# Nanobody mutants against a HicB-like antitoxin

The target was the bacterial HicB-like antitoxin of toxin-antitoxin system domain-containing protein.

Target sequence: MLQYHVGFYMPRGEDRMVVAEVLDFPGVVSQGFDLADARAMIASALEDMAESYLEGGRPLPPPSATATDPEADLVELIPLSVATGVMRPDPARPTSTKR

Starting nanobody, numbered sequentially along the chain: EVQLVESGGGLVQPGGSLRLSCAASGRTFGLVAMAWYRQAPGKGRELVAGIYSNGILNYADSVKGRFTISRDNAKNTLYLQMNSLRPEDTAVYYCVAYYWNEGATRPGPRSVIEYWGQGTLVTVSS

Backbone model:
């Protein structure tokens, strides 16, 4: 099980959303109306992006033990819950499909 | 430029129902979420219900089981079905839409732009 660092950015003003980014997995960004939603959303986004990488034959970025952002309001570790050893066969097509 | 126009507010007795509508126009890409906020007299604005672009919902505890948020993507219209209305639900209800800020270079408070409607008054009174 891999663990990545998630930075959370709290909104200014009461009507803005919480933004989340996986610091050691470029391109994984999400948002929520509150911190609890942002946590759930970034976990789902990470799973979706990881599945996209694996379907495209790309290795997942290795987690960084030093990943941080001084501008993030909170940094948390989040496990990747996608089973990376699980086959997703399509008997009619090869596994390397266009994204 | 995004424009939001609310409708459906009015006077209703306790226990009654109303359906609010919010027609959105202008920008069609980069939608993050839409929501209903309300502001009662003498109080701040509070989130009532939200719907993310992927369909996931968020409800305030005070309205769970009574209110239902939905969006018709084809009509670009946000709805709030309000059932079992209480006097405490009396407020101006605002439609809000949240979009990604194309000019943002990194995640943060300025990564999302919000647009607000003019509000529609709901009064729950016997």
């Amino acid at each position: 099980m891999l663990q990545y660092h998630v930075g959370f950015y709290m909104p200014r003003g009461e009507d803005r959303m919480v933004v989340a980014e996986v610091l050691d997995f470029p391109g994984v960004v999400s948002q929520g109306f509150d911190l609890a939603d942002a946590r759930a959303m970034i976990a789902s986004a990470l799973e979706d992006m990881a599945e996209s990488y694996l379907e495209g034959g790309r290795p997942l970025p290795p987690p960084s033990a030093t990943a941080t952002d001084p501008e993030a309001d909170l940094v948390e570790l989040i496990p990747l819950s996608v089973a990376t050893g699980v086959m997703r066969p399509d008997p009619a097509r090869p596994t390397s499909t266009k994204r | 430029e995004v424009q939001l126009v609310e409708s459906g507010g009015g006077l209703v007795q306790p226990g009654g129902s109303l359906r609010l509508s919010c027609a959105a126009s202008g920008r069609t890409f980069g939608l993050v979420a839409m929501a209903w906020y309300r502001q009662a007299p003498g109080k701040g604005r509070e989130l009532v219900a939200g719907i993310y672009s992927n369909g996931i919902l968020n409800y305030a505890d005070s309205v769970k089981g009574r209110f239902t948020i939905s969006r018709d993507n084809a009509k670009n219209t946000l709805y709030l079905q309000m059932n079992s209305l209480r006097p405490e639900d009396t407020a101006v209800y605002y439609c809000v839409a949240y979009y990604w800020n194309e000019g943002a270079t990194r995640p943060g408070p300025r990564s999302v732009i919000e647009y607000w409607g003019q509000g529609t008054l709901v009064t729950v009174s016997s």

All structures and binding effects described here were computed rather than measured, and experiments could turn out differently.

## 1. Pro107Asp/Pro109Glu

In the starting binder's CDR3, Pro107 rested against target Glu21, and the backbone of Pro109 hydrogen-bonded to target Arg16. The mutant showed a large predicted loss against the start, which remained the baseline. It could not be placed reliably on the target. Removing both prolines may have loosened the loop, and an acid beside target Glu21 may have been repelled.

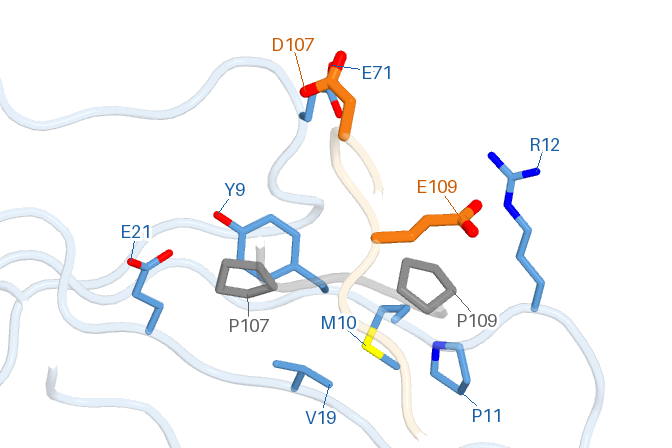
Pro107Asp/Pro109Glu overlaid on the baseline pose near target Tyr9, Arg12 and Glu21, with old side chains gray, new ones orange and target residues blue. Dashes in these pictures mark polar contacts in a single prediction; the text goes by what most predictions agree on, which may be fewer bonds.

## 2. Pro107Tyr/Pro109Asp

The same prolines, which met target Glu21 and Arg16, became tyrosine and aspartate. This mutant was predicted to bind more weakly. Its position was also uncertain, so contacts offered no explanation, although lost loop rigidity would fit both results.

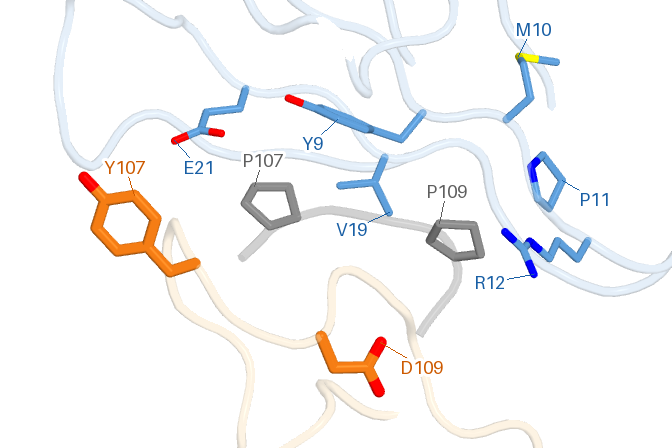
Pro107Tyr/Pro109Asp overlaid on the baseline pose beside target Tyr9, Arg12 and Glu21.

## 3. Tyr52Lys/Trp100His

Binder Tyr52, in CDR2, touched target Met17, Gly32, Phe33, Asp37 and Met41, hydrogen-bonding to Asp37 and the Phe33 backbone. Trp100, in CDR3, lay against target Val29 and Gln31. The pair came out behind in the prediction. No dependable binding mode emerged, perhaps because lysine and histidine offered less nonpolar surface than the rings they replaced.

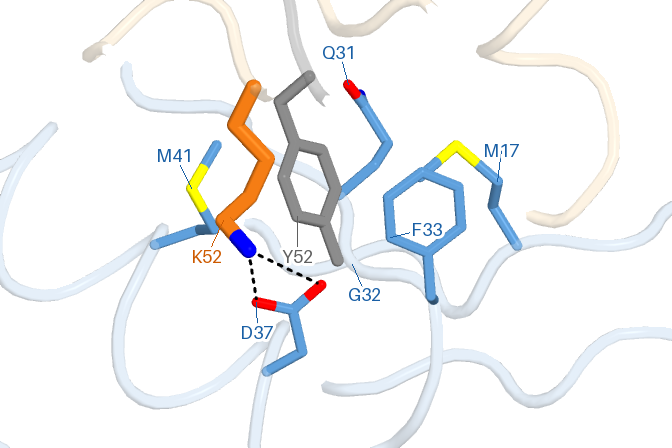
Tyr52Lys with target Met17, Phe33, Asp37 and Met41.

## 4. Ala35Met/Val112Trp

Ala35, in CDR1, sat against target Phe33, while CDR3 Val112 only grazed target Arg16 and Met17. The replacements were predicted to diminish binding sharply. The modelled complex was unreliable. Both side chains grew considerably, so crowding at either site was plausible.

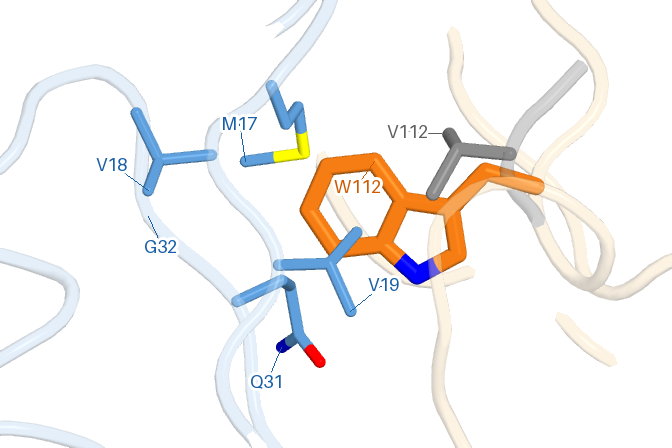
Val112Trp overlaid on the baseline pose near target Met17, Val19 and Gln31.

## 5. Tyr52His/Arg110Gly

Binder Tyr52 covered the target patch around Phe33, Asp37 and Met41, whereas CDR3 Arg110 had no lasting contact. The mutant ranked higher and became the baseline. His52 hydrogen-bonded to target Gln31 and Asp37 and packed against Gln31, Phe33 and Met41. A compact ring with two polar nitrogens may suit this mixed surface, though the glycine could also have contributed by altering the loop.

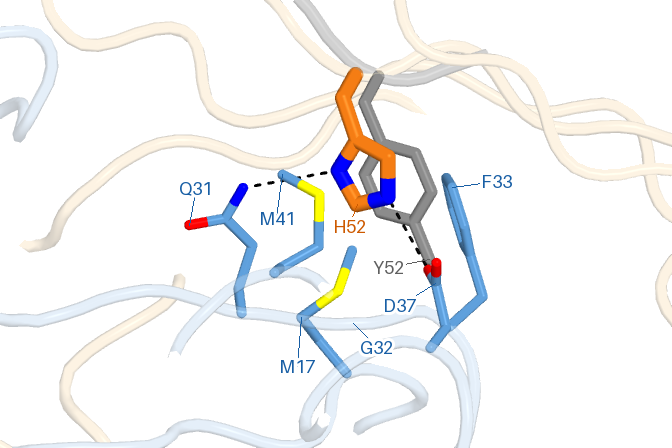
Tyr52His among target Gln31, Phe33, Asp37 and Met41.

## 6. Val112Ile

In the new baseline, binder Val112 leaned on target Met17. Isoleucine gave a predicted gain and was carried forward. It kept that contact and reached target Val19; elsewhere, binder Arg106 gained packing with target Glu71, and binder Tyr98 lost it with target Phe33. The gain belonged to this lone replacement, probably because its extra carbon filled nonpolar space.

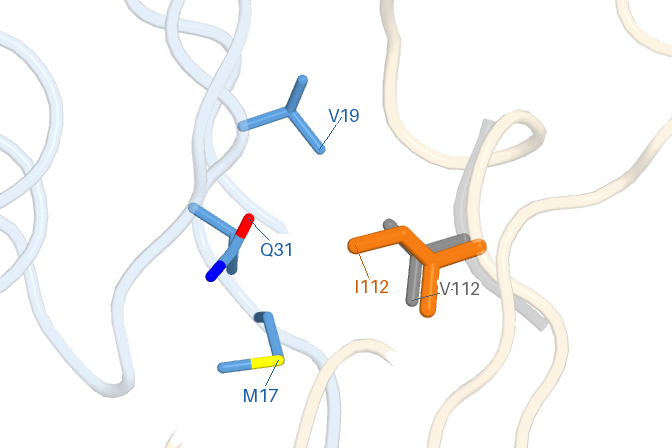
Val112Ile beside target Met17, Val19 and Gln31.

## 7. Asn58Leu/Ile112Val

Asn58, in CDR2, touched target Phe33, and binder Ile112 spanned target Met17 and Val19. The result was a predicted loss. Leu58 lay against target Phe33 and Asp37, while Val112 scarcely reached its partners. Undoing the isoleucine likely explained at least part of the drop, leaving the leucine's effect unclear.

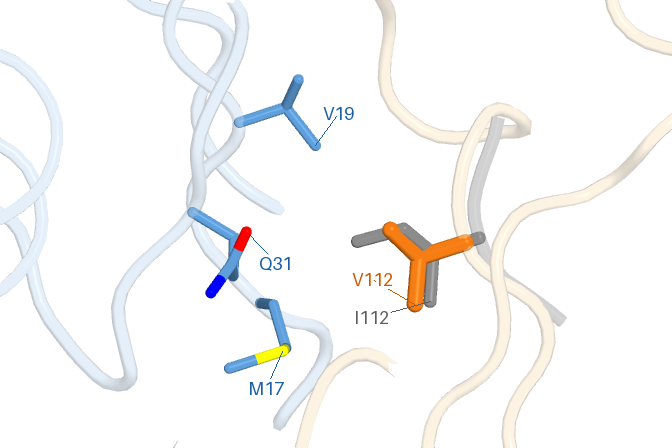
Ile112Val beside target Met17, Val19 and Gln31.

## 8. Gly50Leu/Arg106Ala

CDR2 Gly50 lightly brushed target Phe33, and CDR3 Arg106 formed a salt bridge with target Asp69. This mutant was predicted to bind far more weakly. It had no trustworthy placement. Leucine may have intruded on the space for target Phe33, and alanine could not supply the charge pair.

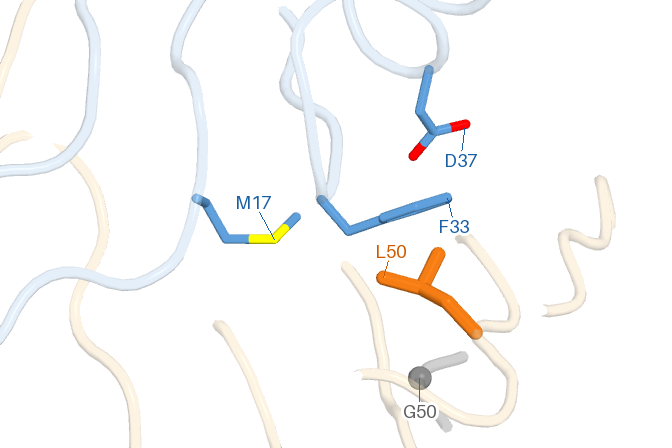
Gly50Leu with target Met17, Phe33 and Asp37.

## 9. Asn58Lys/Pro109Ser

Binder Asn58 contacted target Phe33, and binder Pro109 made a backbone hydrogen bond to target Arg16. Predicted binding was essentially unchanged, and the baseline stayed. Lys58 retained the Phe33 contact and added a salt bridge to target Asp34, while Ser109 lost the hydrogen bond and only skimmed target Asp15. These effects may have cancelled.

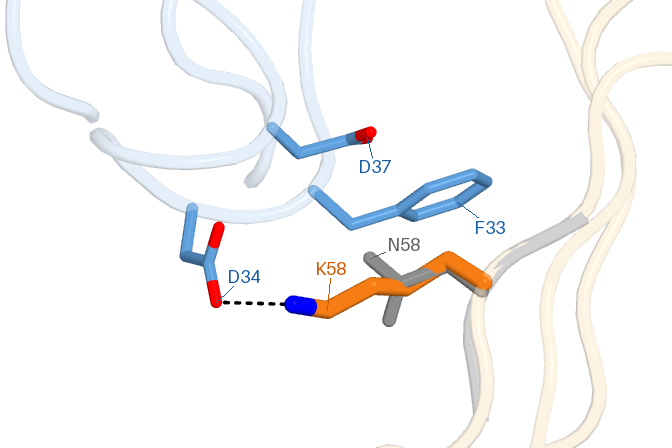
Asn58Lys near target Phe33, Asp34 and Asp37.

## 10. Asn54Phe

Asn54, in CDR2, made only marginal contact with target Met41. The mutant ranked lower. Phe54 settled against Arg99, the target's terminal residue; binder Asn58 gained a hydrogen bond to target Asp37, and binder Arg106 lost its packing with target Glu71. A charged, possibly mobile chain end may have given the ring little shelter.

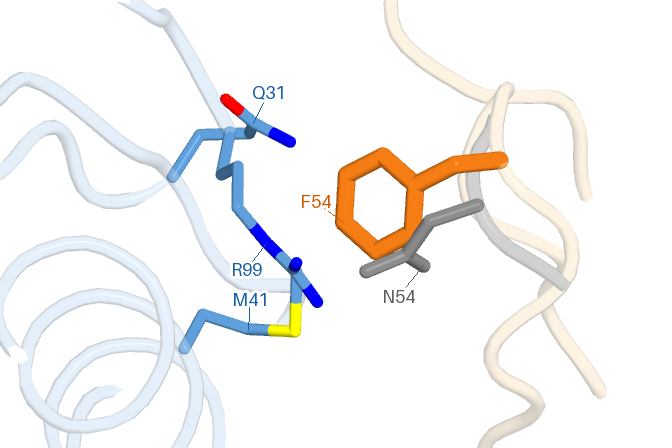
Asn54Phe with target Gln31, Met41 and Arg99.

## 11. Trp100Asn/Glu114Lys

Binder Trp100 covered target Val29. Glu114, also in CDR3, formed a salt bridge with target Arg16 but sat near the like-charged Asp15. Together the replacements were predicted to diminish binding. Asn100 held no persistent contact, and Lys114 paired with target Asp15 while approaching Arg16, trading one repulsion for another. Binder His52 and Ile112 also lost target Gln31 and Val19, respectively, suggesting a wider disturbance.

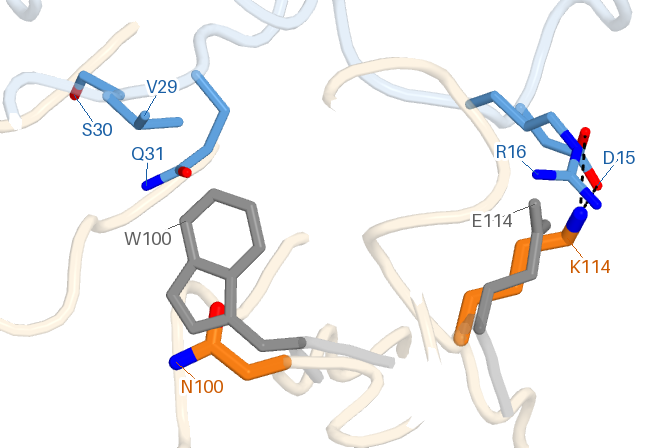
Trp100Asn/Glu114Lys with target Asp15, Arg16, Val29 and Gln31.

## 12. Met34Leu/Tyr98Gly

CDR1 Met34 hardly reached target Phe33, while CDR3 Tyr98 touched target Met17 and hydrogen-bonded to the Asp15 backbone. The mutant came out ahead in the prediction and became the baseline. Neither new residue made much contact. However, binder Glu114 gained packing and a backbone hydrogen bond with target Met17, and binder Asn58 bonded to target Asp37. The benefit may have come from neighbours resettling, and could not be assigned to either replacement.

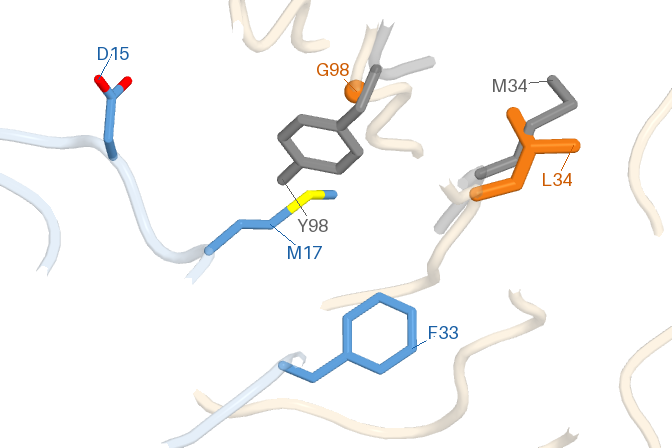
Met34Leu/Tyr98Gly near target Asp15, Met17 and Phe33.

## 13. Pro107Met/Glu114Gln

Binder Pro107 rested on target Glu21 and Val29. Binder Glu114 lay along target Asp15, Arg16 and Met17, bonding to the backbone of the latter two. The mutant ranked about level and was not kept. Met107 additionally reached target Tyr9, while Gln114 removed the repulsion with Asp15 but lost the hydrogen bond to Met17. Neither the proline nor the negative charge appeared essential in this combination.

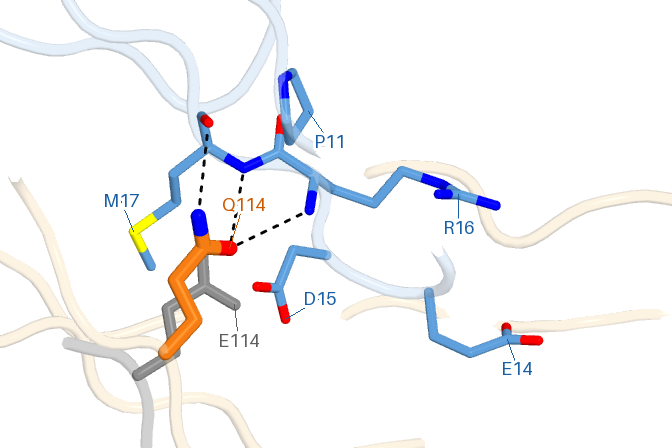
Glu114Gln alongside target Asp15, Arg16 and Met17.

## 14. Leu34Phe/Gly98Leu

Binder Leu34 and Gly98 had only glancing contact with target Phe33 and Met17, respectively. Enlarging both brought a predicted loss. Leu98 packed against both target residues, but binder Ala33 lost its contact with Met17. Phe34 still made little contact and may have strained the nanobody's own packing; the contacts did not settle the cause.

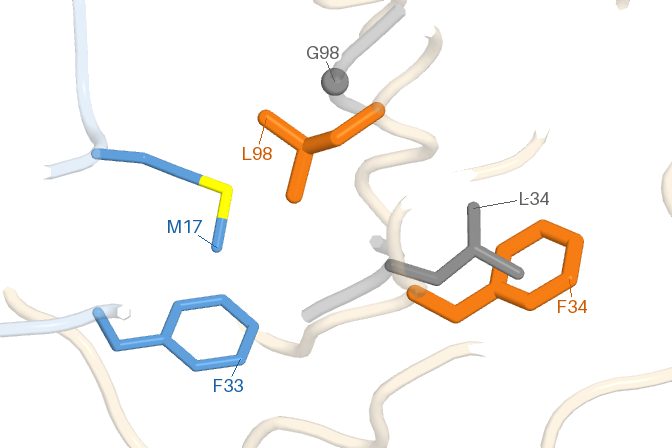
Leu34Phe/Gly98Leu beside target Met17 and Phe33.

## 15. His52Gln/Arg106Tyr

Binder His52 hydrogen-bonded to target Gln31 and Asp37, and binder Arg106 paired with target Asp69. The mutant fell far behind in the prediction. No credible arrangement of the complex emerged. Flexible glutamine may have been a poor stand-in for the ring, and tyrosine lacked the charge for a salt bridge.

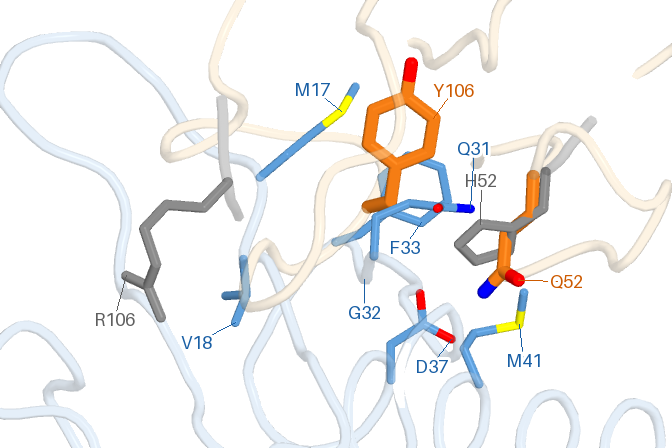
His52Gln/Arg106Tyr overlaid on the baseline pose with target Gln31, Phe33, Asp37 and Met41.

## 16. His52Pro/Pro109Val

Besides its hydrogen bonds, binder His52 packed against target Gln31, Phe33 and Met41; binder Pro109 now lay on target Tyr9 and Arg12. Much weaker binding was predicted. New contacts could not be read with confidence. Proline could not reproduce histidine's hydrogen bonds and may have distorted CDR2, though the valine could share responsibility.

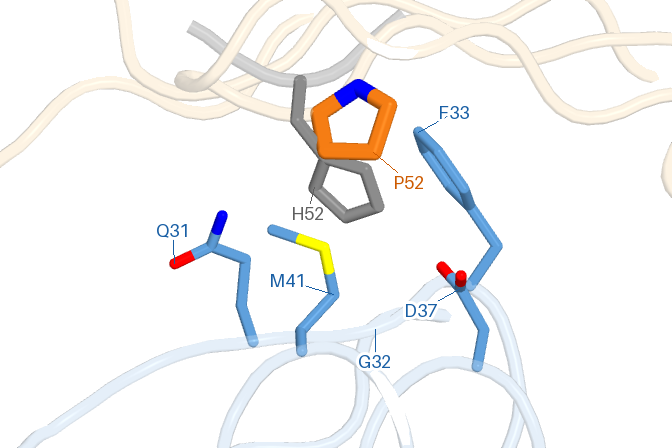
His52Pro overlaid on the baseline pose near target Gln31, Phe33, Asp37 and Met41.

## 17. Ala35Leu/Arg106Gly

Binder Ala35 abutted target Phe33, and binder Arg106 held the salt bridge to target Asp69. A large predicted loss followed. The binder's orientation was left in doubt. As in mutants 4 and 8, added bulk at position 35 or removal of the arginine was a likely cause, but neither was tested alone.

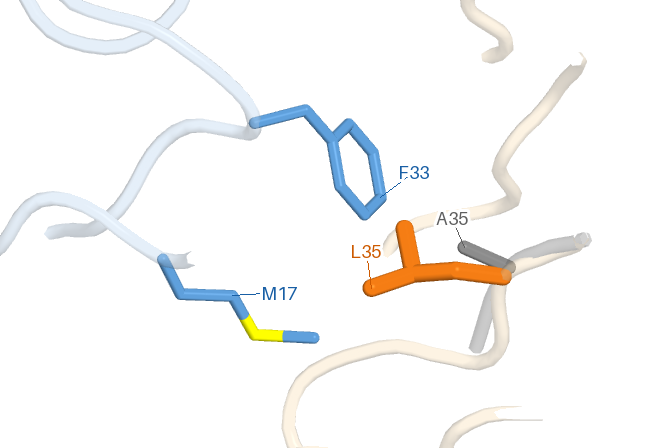
Ala35Leu overlaid on the baseline pose beside target Met17 and Phe33.

## 18. Gly98Phe/Gly108Glu

In CDR3, Gly98 just brushed target Met17, as Gly108 did target Tyr9 and Val19. The prediction showed no clear change, and the baseline was retained. Phe98 packed against target Met17 and Phe33, while Glu108 only grazed Val19. Binder Ala33 again lost target Met17, so the new packing may have merely replaced the old. Tolerance of this ring argued against a strict need for glycine at position 98.

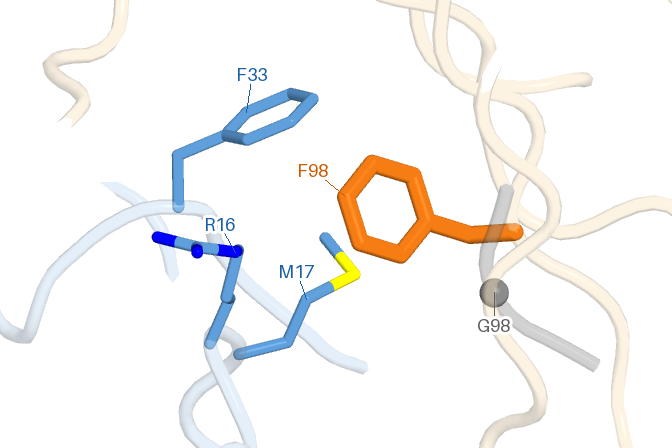
Gly98Phe with target Arg16, Met17 and Phe33.

## The highest-ranked design

Mutant 12, carrying Met34Leu/Tyr52His/Tyr98Gly/Arg110Gly/Val112Ile relative to the start, was the overall best. It was predicted to bind far more tightly than the starting nanobody, with moderate confidence in its modelled interface.

Its sequence: EVQLVESGGGLVQPGGSLRLSCAASGRTFGLVALAWYRQAPGKGRELVAGIHSNGILNYADSVKGRFTISRDNAKNTLYLQMNSLRPEDTAVYYCVAGYWNEGATRPGPGSIIEYWGQGTLVTVSS

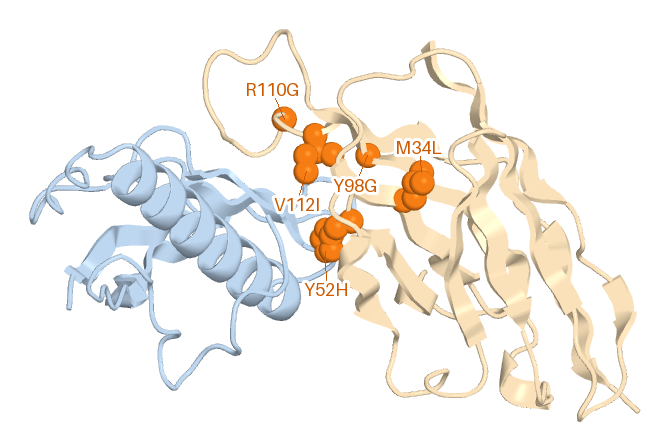
The whole final complex, with the target pale blue, the binder pale orange and side chains that differ from the start as orange spheres.

## What the predictions favored

The modelled interface centred on target Phe33 and Met17. Binder Ala33, Ala35, Leu47, His52 and Asn58 surrounded the phenylalanine. The predictions favored a compact, hydrogen-bonding ring at binder position 52, between target Gln31 and Asp37, although histidine arrived together with Gly110. The clearest preference was for a medium-sized nonpolar side chain at 112, where isoleucine reached target Met17 and Val19 and outranked valine.

Paired replacements also pointed toward keeping small residues at binder positions 35 and 50, tryptophan at 100 against target Val29, and a positive charge at 106 near target Asp69 and Glu71. Glutamate or glutamine at 114 could bond to the target backbone. Position 58 accepted asparagine or lysine, and 98 accepted glycine or phenylalanine, with leucine at 34.

The predictions disfavored mutants with added bulk at binder positions 35 or 50, tryptophan at 112, phenylalanine at 54, no ring at 52, or loss of Trp100 or Arg106. Mutants lacking either Pro107 or Pro109 could hold level, but those lacking both ranked lower. Most of these cautions rested on double replacements, so they apply more firmly to the combinations than to any single residue.